Researcher: The target is a MarR-family DNA-binding transcriptional regulator from Bacteroidota, possibly one domain of it. Its sequence is: MKSNEFTIDYHLRSTWLAVQKMFNEQAAQFNSTMVMGFTLLSIDPKSGTPSTSLGPKMGIEPTSLSRTLKNLEERGLIARKPNPEDGRSVLIILTDEGLKMRDVSKQVVLKFNEAINEKITAEEMSIFLKVIQKVNSITSDKKLFNKNKEPQF

The starting minibinder, 84 residues long, is: MSLEEMAESVYDYGKELLDKNPNFETINLYTLASFAKKEGKEIEESSDDDGLEEKKEILRDLIEKFFEELTESQREEFEEVYAN

In silico complex, binder last:
Amino acid sequence: MKSNEFTIDYHLRSTWLAVQKMFNEQAAQFNSTMVMGFTLLSIDPKSGTPSTSLGPKMGIEPTSLSRTLKNLEERGLIARKPNPEDGRSVLIILTDEGLKMRDVSKQVVLKFNEAINEKITAEEMSIFLKVIQKVNSITSDKKLFNKNKEPQF
Amino acid sequence: MSLEEMAESVYDYGKELLDKNPNFETINLYTLASFAKKEGKEIEESSDDDGLEEKKEILRDLIEKFFEELTESQREEFEEVYAN
């Protein structure tokens, strides 16, 4: 099987899948997953976090988040409390075991990014960030598929 | 303050944010700050070359990105404690 695509979307998808696989393999050593670890990292360790705030920050679907929170609660890593500031949401708090697993998740993410810093120069990272910003701008450009003035090929 | 001194201040602040509250936002800020510190060190260690201004521009871009990622409260804290 050869990959010879010179397309941005192929490489973004391919590399993200590899990163997901790596994080899930590391998390499996602690009976966890990438999404569980990322969720724990998104919860404030002192004050907790409203459930309604977690989905948008993580960029995951509400049903996936709900399932993840249920799993974390069943494992004793989080608890739910009434949110005194907003009755329509619950406050998600970390238990003592949740704090320990959150720290494990932090170390895994940091170790990966430290390896990136070692292998990738600041110049390469700067160019990469500029390229990604341009890609993001293109995905938001309403004129990309505008029919009003588009010449035909 | 020199670009290299700013890179050190950015790193110190990013590390403080991470130590106080390790989460994705502070991991991201610390990672950016780590690249800025690395580039600042390379600029300090450059004796003489044609690429020095290019390295400084890369460092400015990284520092700018770091400040774009801060909250308003975090920018105010940085300015009070780490920069003038």

Where does it sit?

Modeller: On a mostly helical surface, including target Phe38, Leu41, Pro45 and residues between Arg102 and Gln133. All structures and outcomes here come from computation, not measurement.

Researcher: What does Ile58→Thr do in the binder's third helix?

Modeller: Ile58 rests against target Ala122 and Glu123. Predicted binding is stronger, and this mutant becomes the baseline. Threonine keeps both contacts; a smaller, more polar side chain may suit the neighbouring carboxylate.

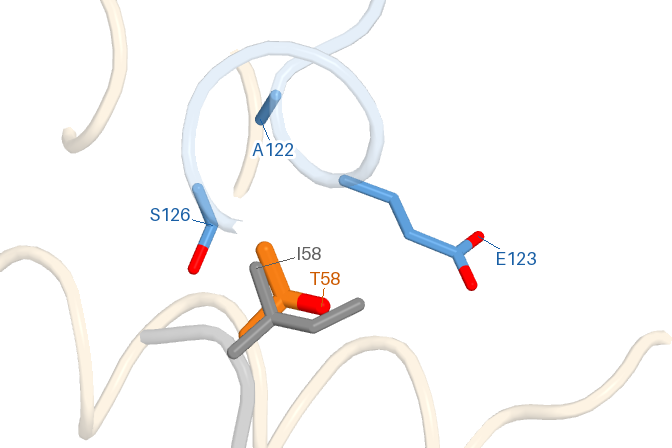
Ile58→Thr beside target Ala122, Glu123 and Ser126, with the old side chain gray, the new orange and target residues blue. These views use one predicted model apiece and draw its polar contacts as dashes; the text follows the consensus of the predictions, so the two can differ.

Researcher: And Lys65→Arg, further along that helix?

Modeller: Lys65 grazes target Gln133. Predicted binding is about the same, so lysine stays. Arginine reaches target Leu129 and hydrogen-bonds to Gln133, without evident benefit.

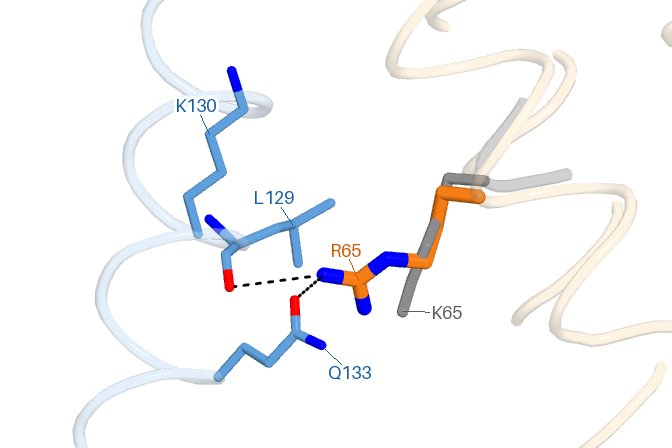
Lys65→Arg near target Leu129, Lys130 and Gln133.

Researcher: What about Asn23→Val, in the loop after the first helix?

Modeller: Asn23 only brushes target Leu41 and Arg102. The mutant is predicted to bind far worse and is dropped. It has no reliable placement on the target. Perhaps the loop needs a backbone shape that asparagine allows and branched valine resists.

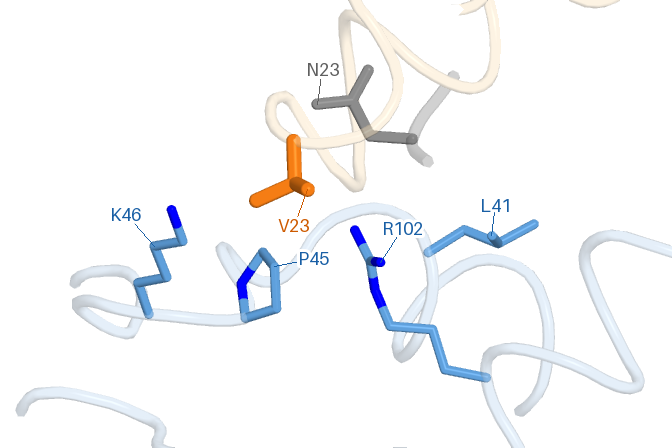
Asn23→Val overlaid on the earlier pose, near target Leu41, Pro45, Lys46 and Arg102.

Researcher: Leu3→Ile, in the first helix?

Modeller: Leu3 has no consistent target contact. Predicted binding is essentially unchanged, and leucine stays. Isoleucine is likewise away from the interface.

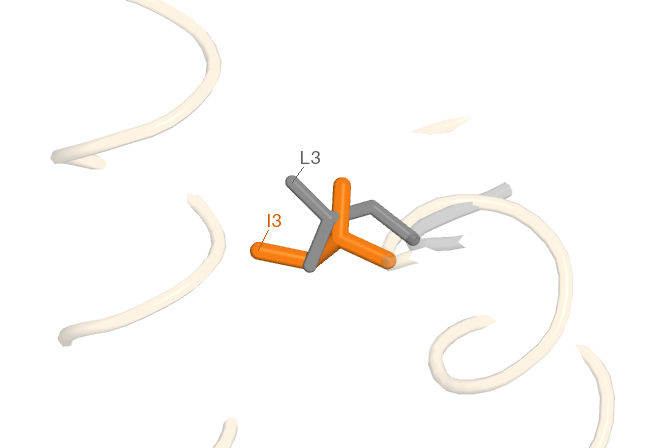
Leu3→Ile, with no target residue close enough to draw.

Researcher: How does Phe35→Ser fare in the second helix?

Modeller: Phe35 nestles among target Ile116, Asn117, Thr121, Ala122 and Met125. Predicted binding is weaker, so the ring stays. Serine only skims target Asn117 and Ala122, and binder Thr31, Lys38 and Glu39 lose contacts too. It probably leaves this largely nonpolar patch unfilled.

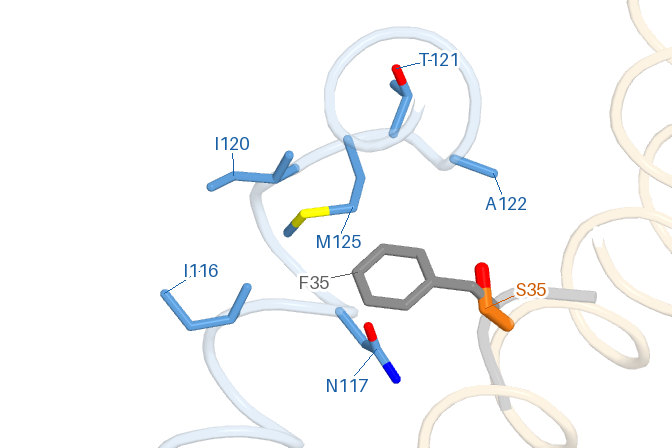
Phe35→Ser among target Ile116, Asn117, Ala122 and Met125.

Researcher: And Lys38→His, a turn along?

Modeller: Lys38 hydrogen-bonds to the backbone of target Asn117 and Ile120. This mutant is predicted to bind much worse and is set aside. Histidine hardly reaches Asn117, and binder Phe35 loses target Thr121. Lysine's length and charged tip likely suit those backbone carbonyls.

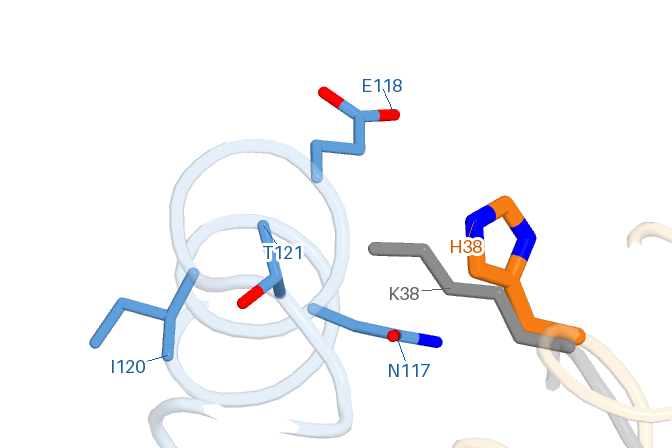
Lys38→His near target Asn117, Glu118, Ile120 and Thr121.

Researcher: What happens next door with Glu39→Tyr?

Modeller: Glu39 lies against target Ala122. Predicted binding is far weaker, so glutamate remains. Tyrosine touches target Ala122 and Glu123, but binder Phe35 loses target Thr121 and binder Thr58 loses Ala122. The bulky ring may unseat its neighbours.

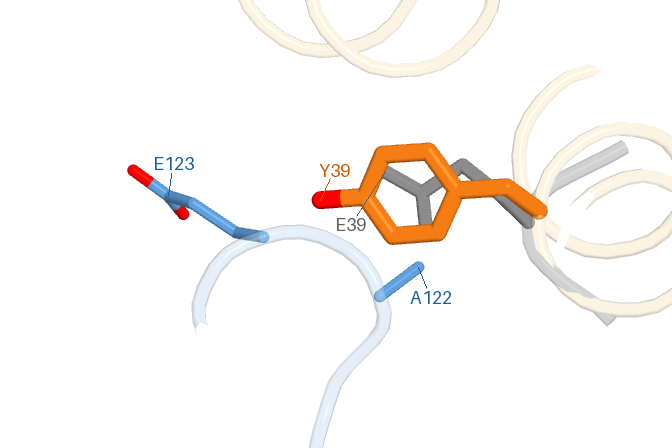
Glu39→Tyr beside target Ala122 and Glu123.

Researcher: Suppose Pro22→Trp, Phe35→Glu and Lys38→Thr come together?

Modeller: In the loop, Pro22 touches target Lys106 and makes a backbone hydrogen bond with Arg102; the other two hold the patch around target Asn117. The mutant is predicted to bind far worse and is discarded. No dependable bound arrangement emerges. Putting charge on a nonpolar patch could contribute, but the three effects cannot be separated.

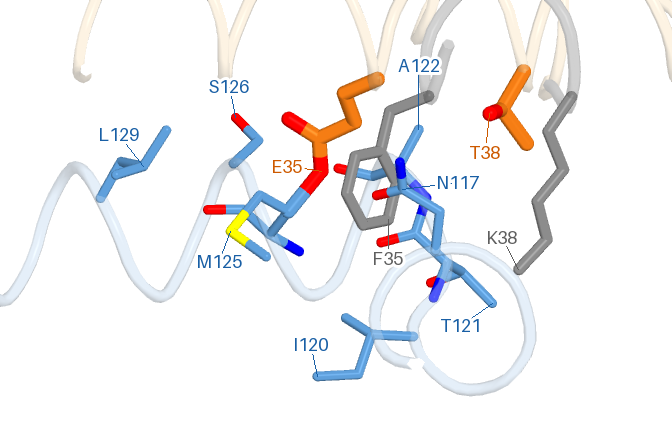
Phe35→Glu and Lys38→Thr near target Asn117, Ile120, Ala122 and Met125.

Researcher: Ile27→Asn, early in the second helix?

Modeller: Ile27 sits against target Leu41, Lys106, Val109 and Leu110. Predicted binding is much weaker, and isoleucine is retained. Asparagine merely brushes target Val109, Leu110 and Asn113, while binder Phe24 and Thr31 each lose a contact. A polar amide seems poorly matched to this greasy surface.

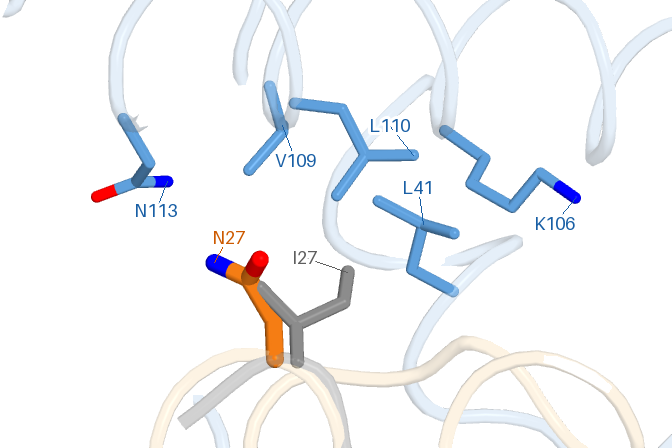
Ile27→Asn among target Leu41, Lys106, Val109, Leu110 and Asn113.

Researcher: What does Phe35→Gln do?

Modeller: The ring spans the patch from target Ile116 to Met125. With glutamine, the design is predicted to bind worse, so the baseline stands. The amide hydrogen-bonds to target Asn117 and the Ile120 backbone, while binder Lys38 loses its bond to Ile120. Polar bonds apparently cannot replace the ring's broad packing.

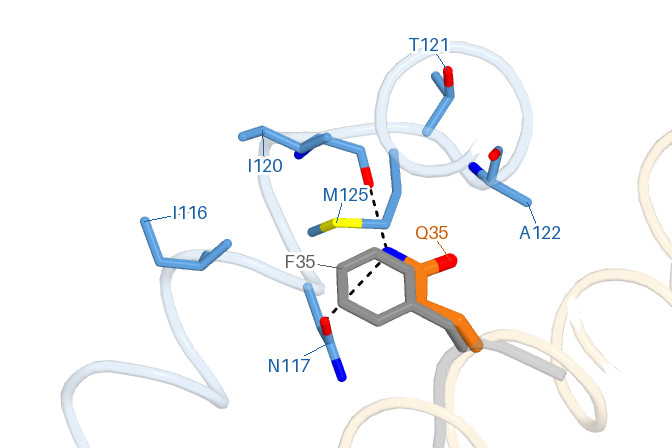
Phe35→Gln among target Ile116, Asn117, Ile120 and Met125.

Researcher: And its neighbour, Ser34→Arg?

Modeller: Ser34 lightly touches target Asn117. Predicted binding is similar, and serine stays. Arginine only skims target Glu114 and Asn117, apparently forming no firm salt bridge.

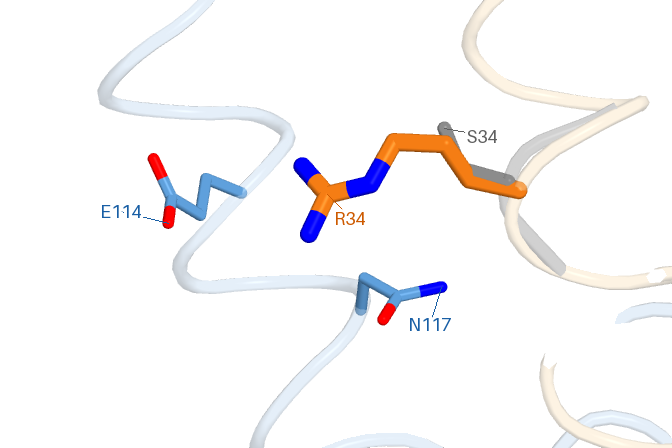
Ser34→Arg near target Glu114 and Asn117.

Researcher: How about Lys65→Phe?

Modeller: Lys65 has just its glancing contact with target Gln133. The mutant is predicted to bind better and becomes the baseline. The ring lies across target Leu129, Lys130 and Gln133, plausibly covering their nonpolar parts better than lysine or arginine can. Binder Leu62 now meets target Ala122, and binder Asn21 and Glu68 hydrogen-bond to target Asp44 and Gln133, respectively.

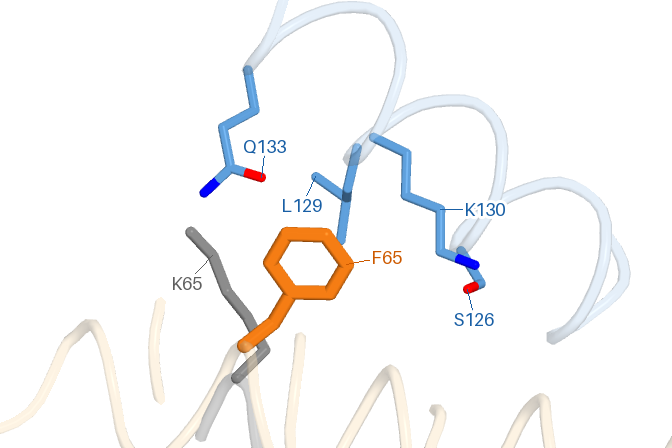
Lys65→Phe beside target Ser126, Leu129, Lys130 and Gln133.

Researcher: Glu42→Ile, in the second helix?

Modeller: Glu42 makes no lasting target contact. Predicted binding hardly moves, so the change is not kept. Isoleucine finds no partner either.

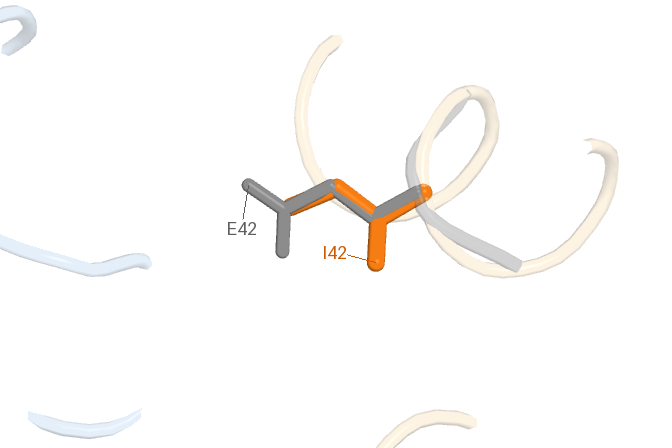
Glu42→Ile, with no target residue within drawing range.

Researcher: What of Thr31→Asn, Thr58→Leu and Phe65→Glu together?

Modeller: Thr31, in the second helix, touches target Asn113; Thr58 meets target Ala122 and Glu123; Phe65 covers the patch around target Leu129. Predicted binding is weaker, and none is kept. Asn31 barely reaches its partner, Leu58 keeps both of its own, and Glu65 disengages. Losing the ring may matter, though no change is isolated.

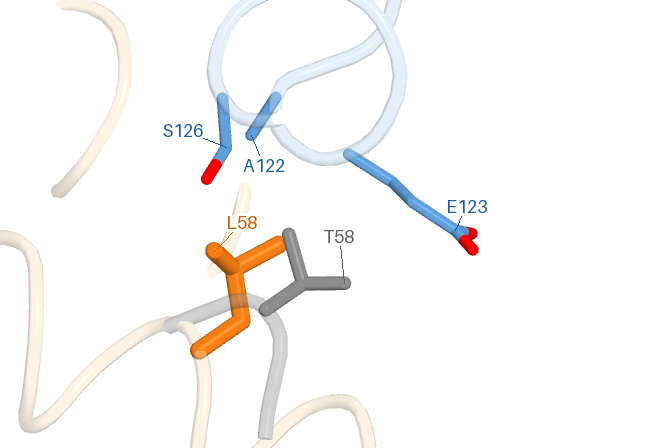
Thr58→Leu beside target Ala122, Glu123 and Ser126.

Researcher: Lys20→Arg, in the first helix?

Modeller: Lys20 has no regular target partner. The mutant is predicted to bind about as well, leaving the baseline in place. Arginine also stays clear, and binder Ile27 loses target Leu41 without apparent cost.

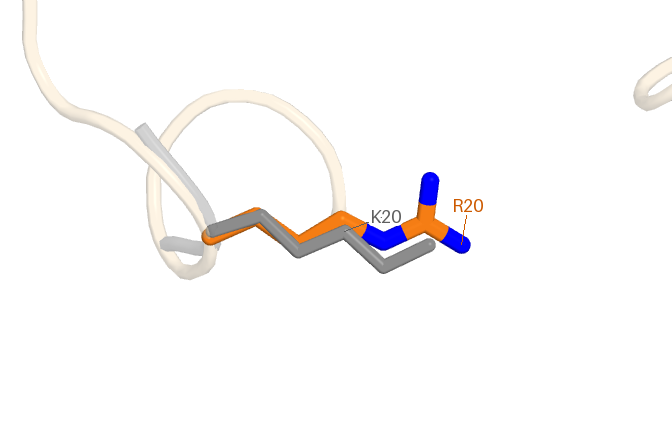
Lys20→Arg, with no target residue near enough to show.

Researcher: And Asn21→Tyr with Phe35→Asn and Glu39→Phe?

Modeller: Loop residue Asn21 hydrogen-bonds to target Asp44, Phe35 fills its patch, and Glu39 touches target Ala122. Predicted binding is far weaker, so all are dropped. Tyr21 loses contact, Asn35 has only a hydrogen bond to target Asn117, and Phe39 meets target Ala122 and Glu123. This echoes the single changes at 35 and 39, though each one's share is unknown.

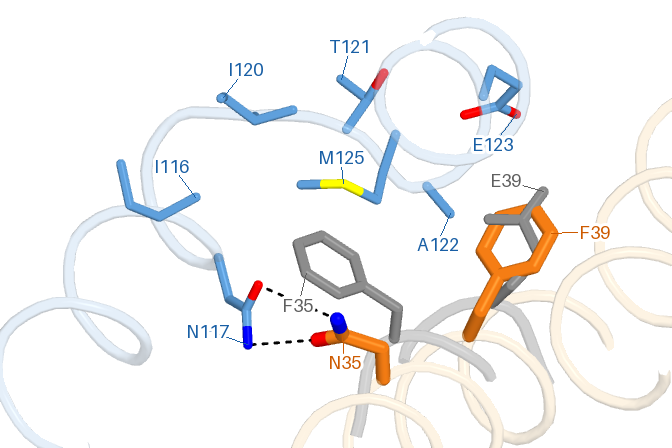
Phe35→Asn and Glu39→Phe near target Asn117, Ala122, Glu123 and Met125.

Researcher: What about Lys20→Arg with Phe24→Leu and Glu42→Ala?

Modeller: Only Phe24, starting the second helix, contacts the target, at its Phe38 and Leu41. Predicted binding is stronger, and all three enter the baseline. Leu24 keeps both partners, while Arg20 and Ala42 have none. Binder Asn21 loses target Asp44, and binder Ile27 loses Leu41. The contacts don't explain the gain, and no single change can take credit.

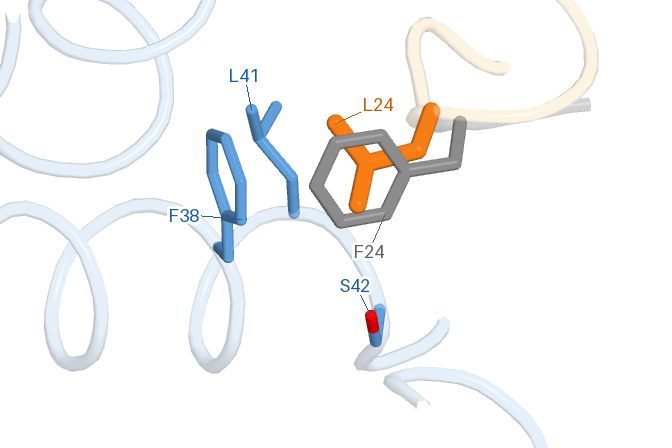
Phe24→Leu beside target Phe38, Leu41 and Ser42.

Researcher: Glu68→Thr, in the third helix?

Modeller: Glu68 hydrogen-bonds to target Gln133. Predicted binding is comparable, and glutamate stays. Threonine loses that bond, suggesting it contributes little.

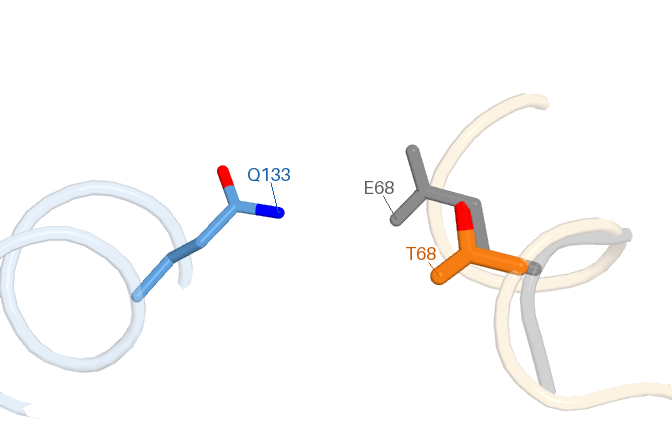
Glu68→Thr near target Gln133.

Researcher: Which design is best overall?

Modeller: The one carrying Lys20→Arg, Phe24→Leu, Glu42→Ala, Ile58→Thr and Lys65→Phe. It is predicted to bind far better than the start, with a confidently modelled interface. Its sequence is: MSLEEMAESVYDYGKELLDRNPNLETINLYTLASFAKKEGKAIEESSDDDGLEEKKETLRDLIEFFFEELTESQREEFEEVYAN

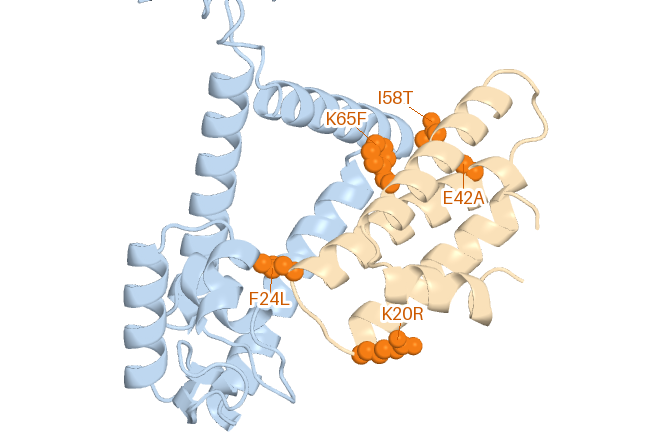
The final complex, with the target pale blue, the binder pale orange and side chains differing from the start as orange spheres.

Researcher: So what does this target want from a binder?

Modeller: The predictions favor nonpolar side chains on three patches: binder Ile27 on target Val109 and Leu110, binder Phe35 between target Ile116 and Met125, and binder Phe65 over target Leu129. On the binder, they also favor Lys38 reaching the target backbone, small polar Thr58, and Asn23 in the loop. Leu24 is supported only as part of a combination.

They disfavor polar replacements at binder positions 27 and 35, histidine at 38, an aromatic ring at 39 and valine at 23. Extra hydrogen bonds alone are a poor guide: here, predicted binding tends to follow how well the nonpolar patches are covered.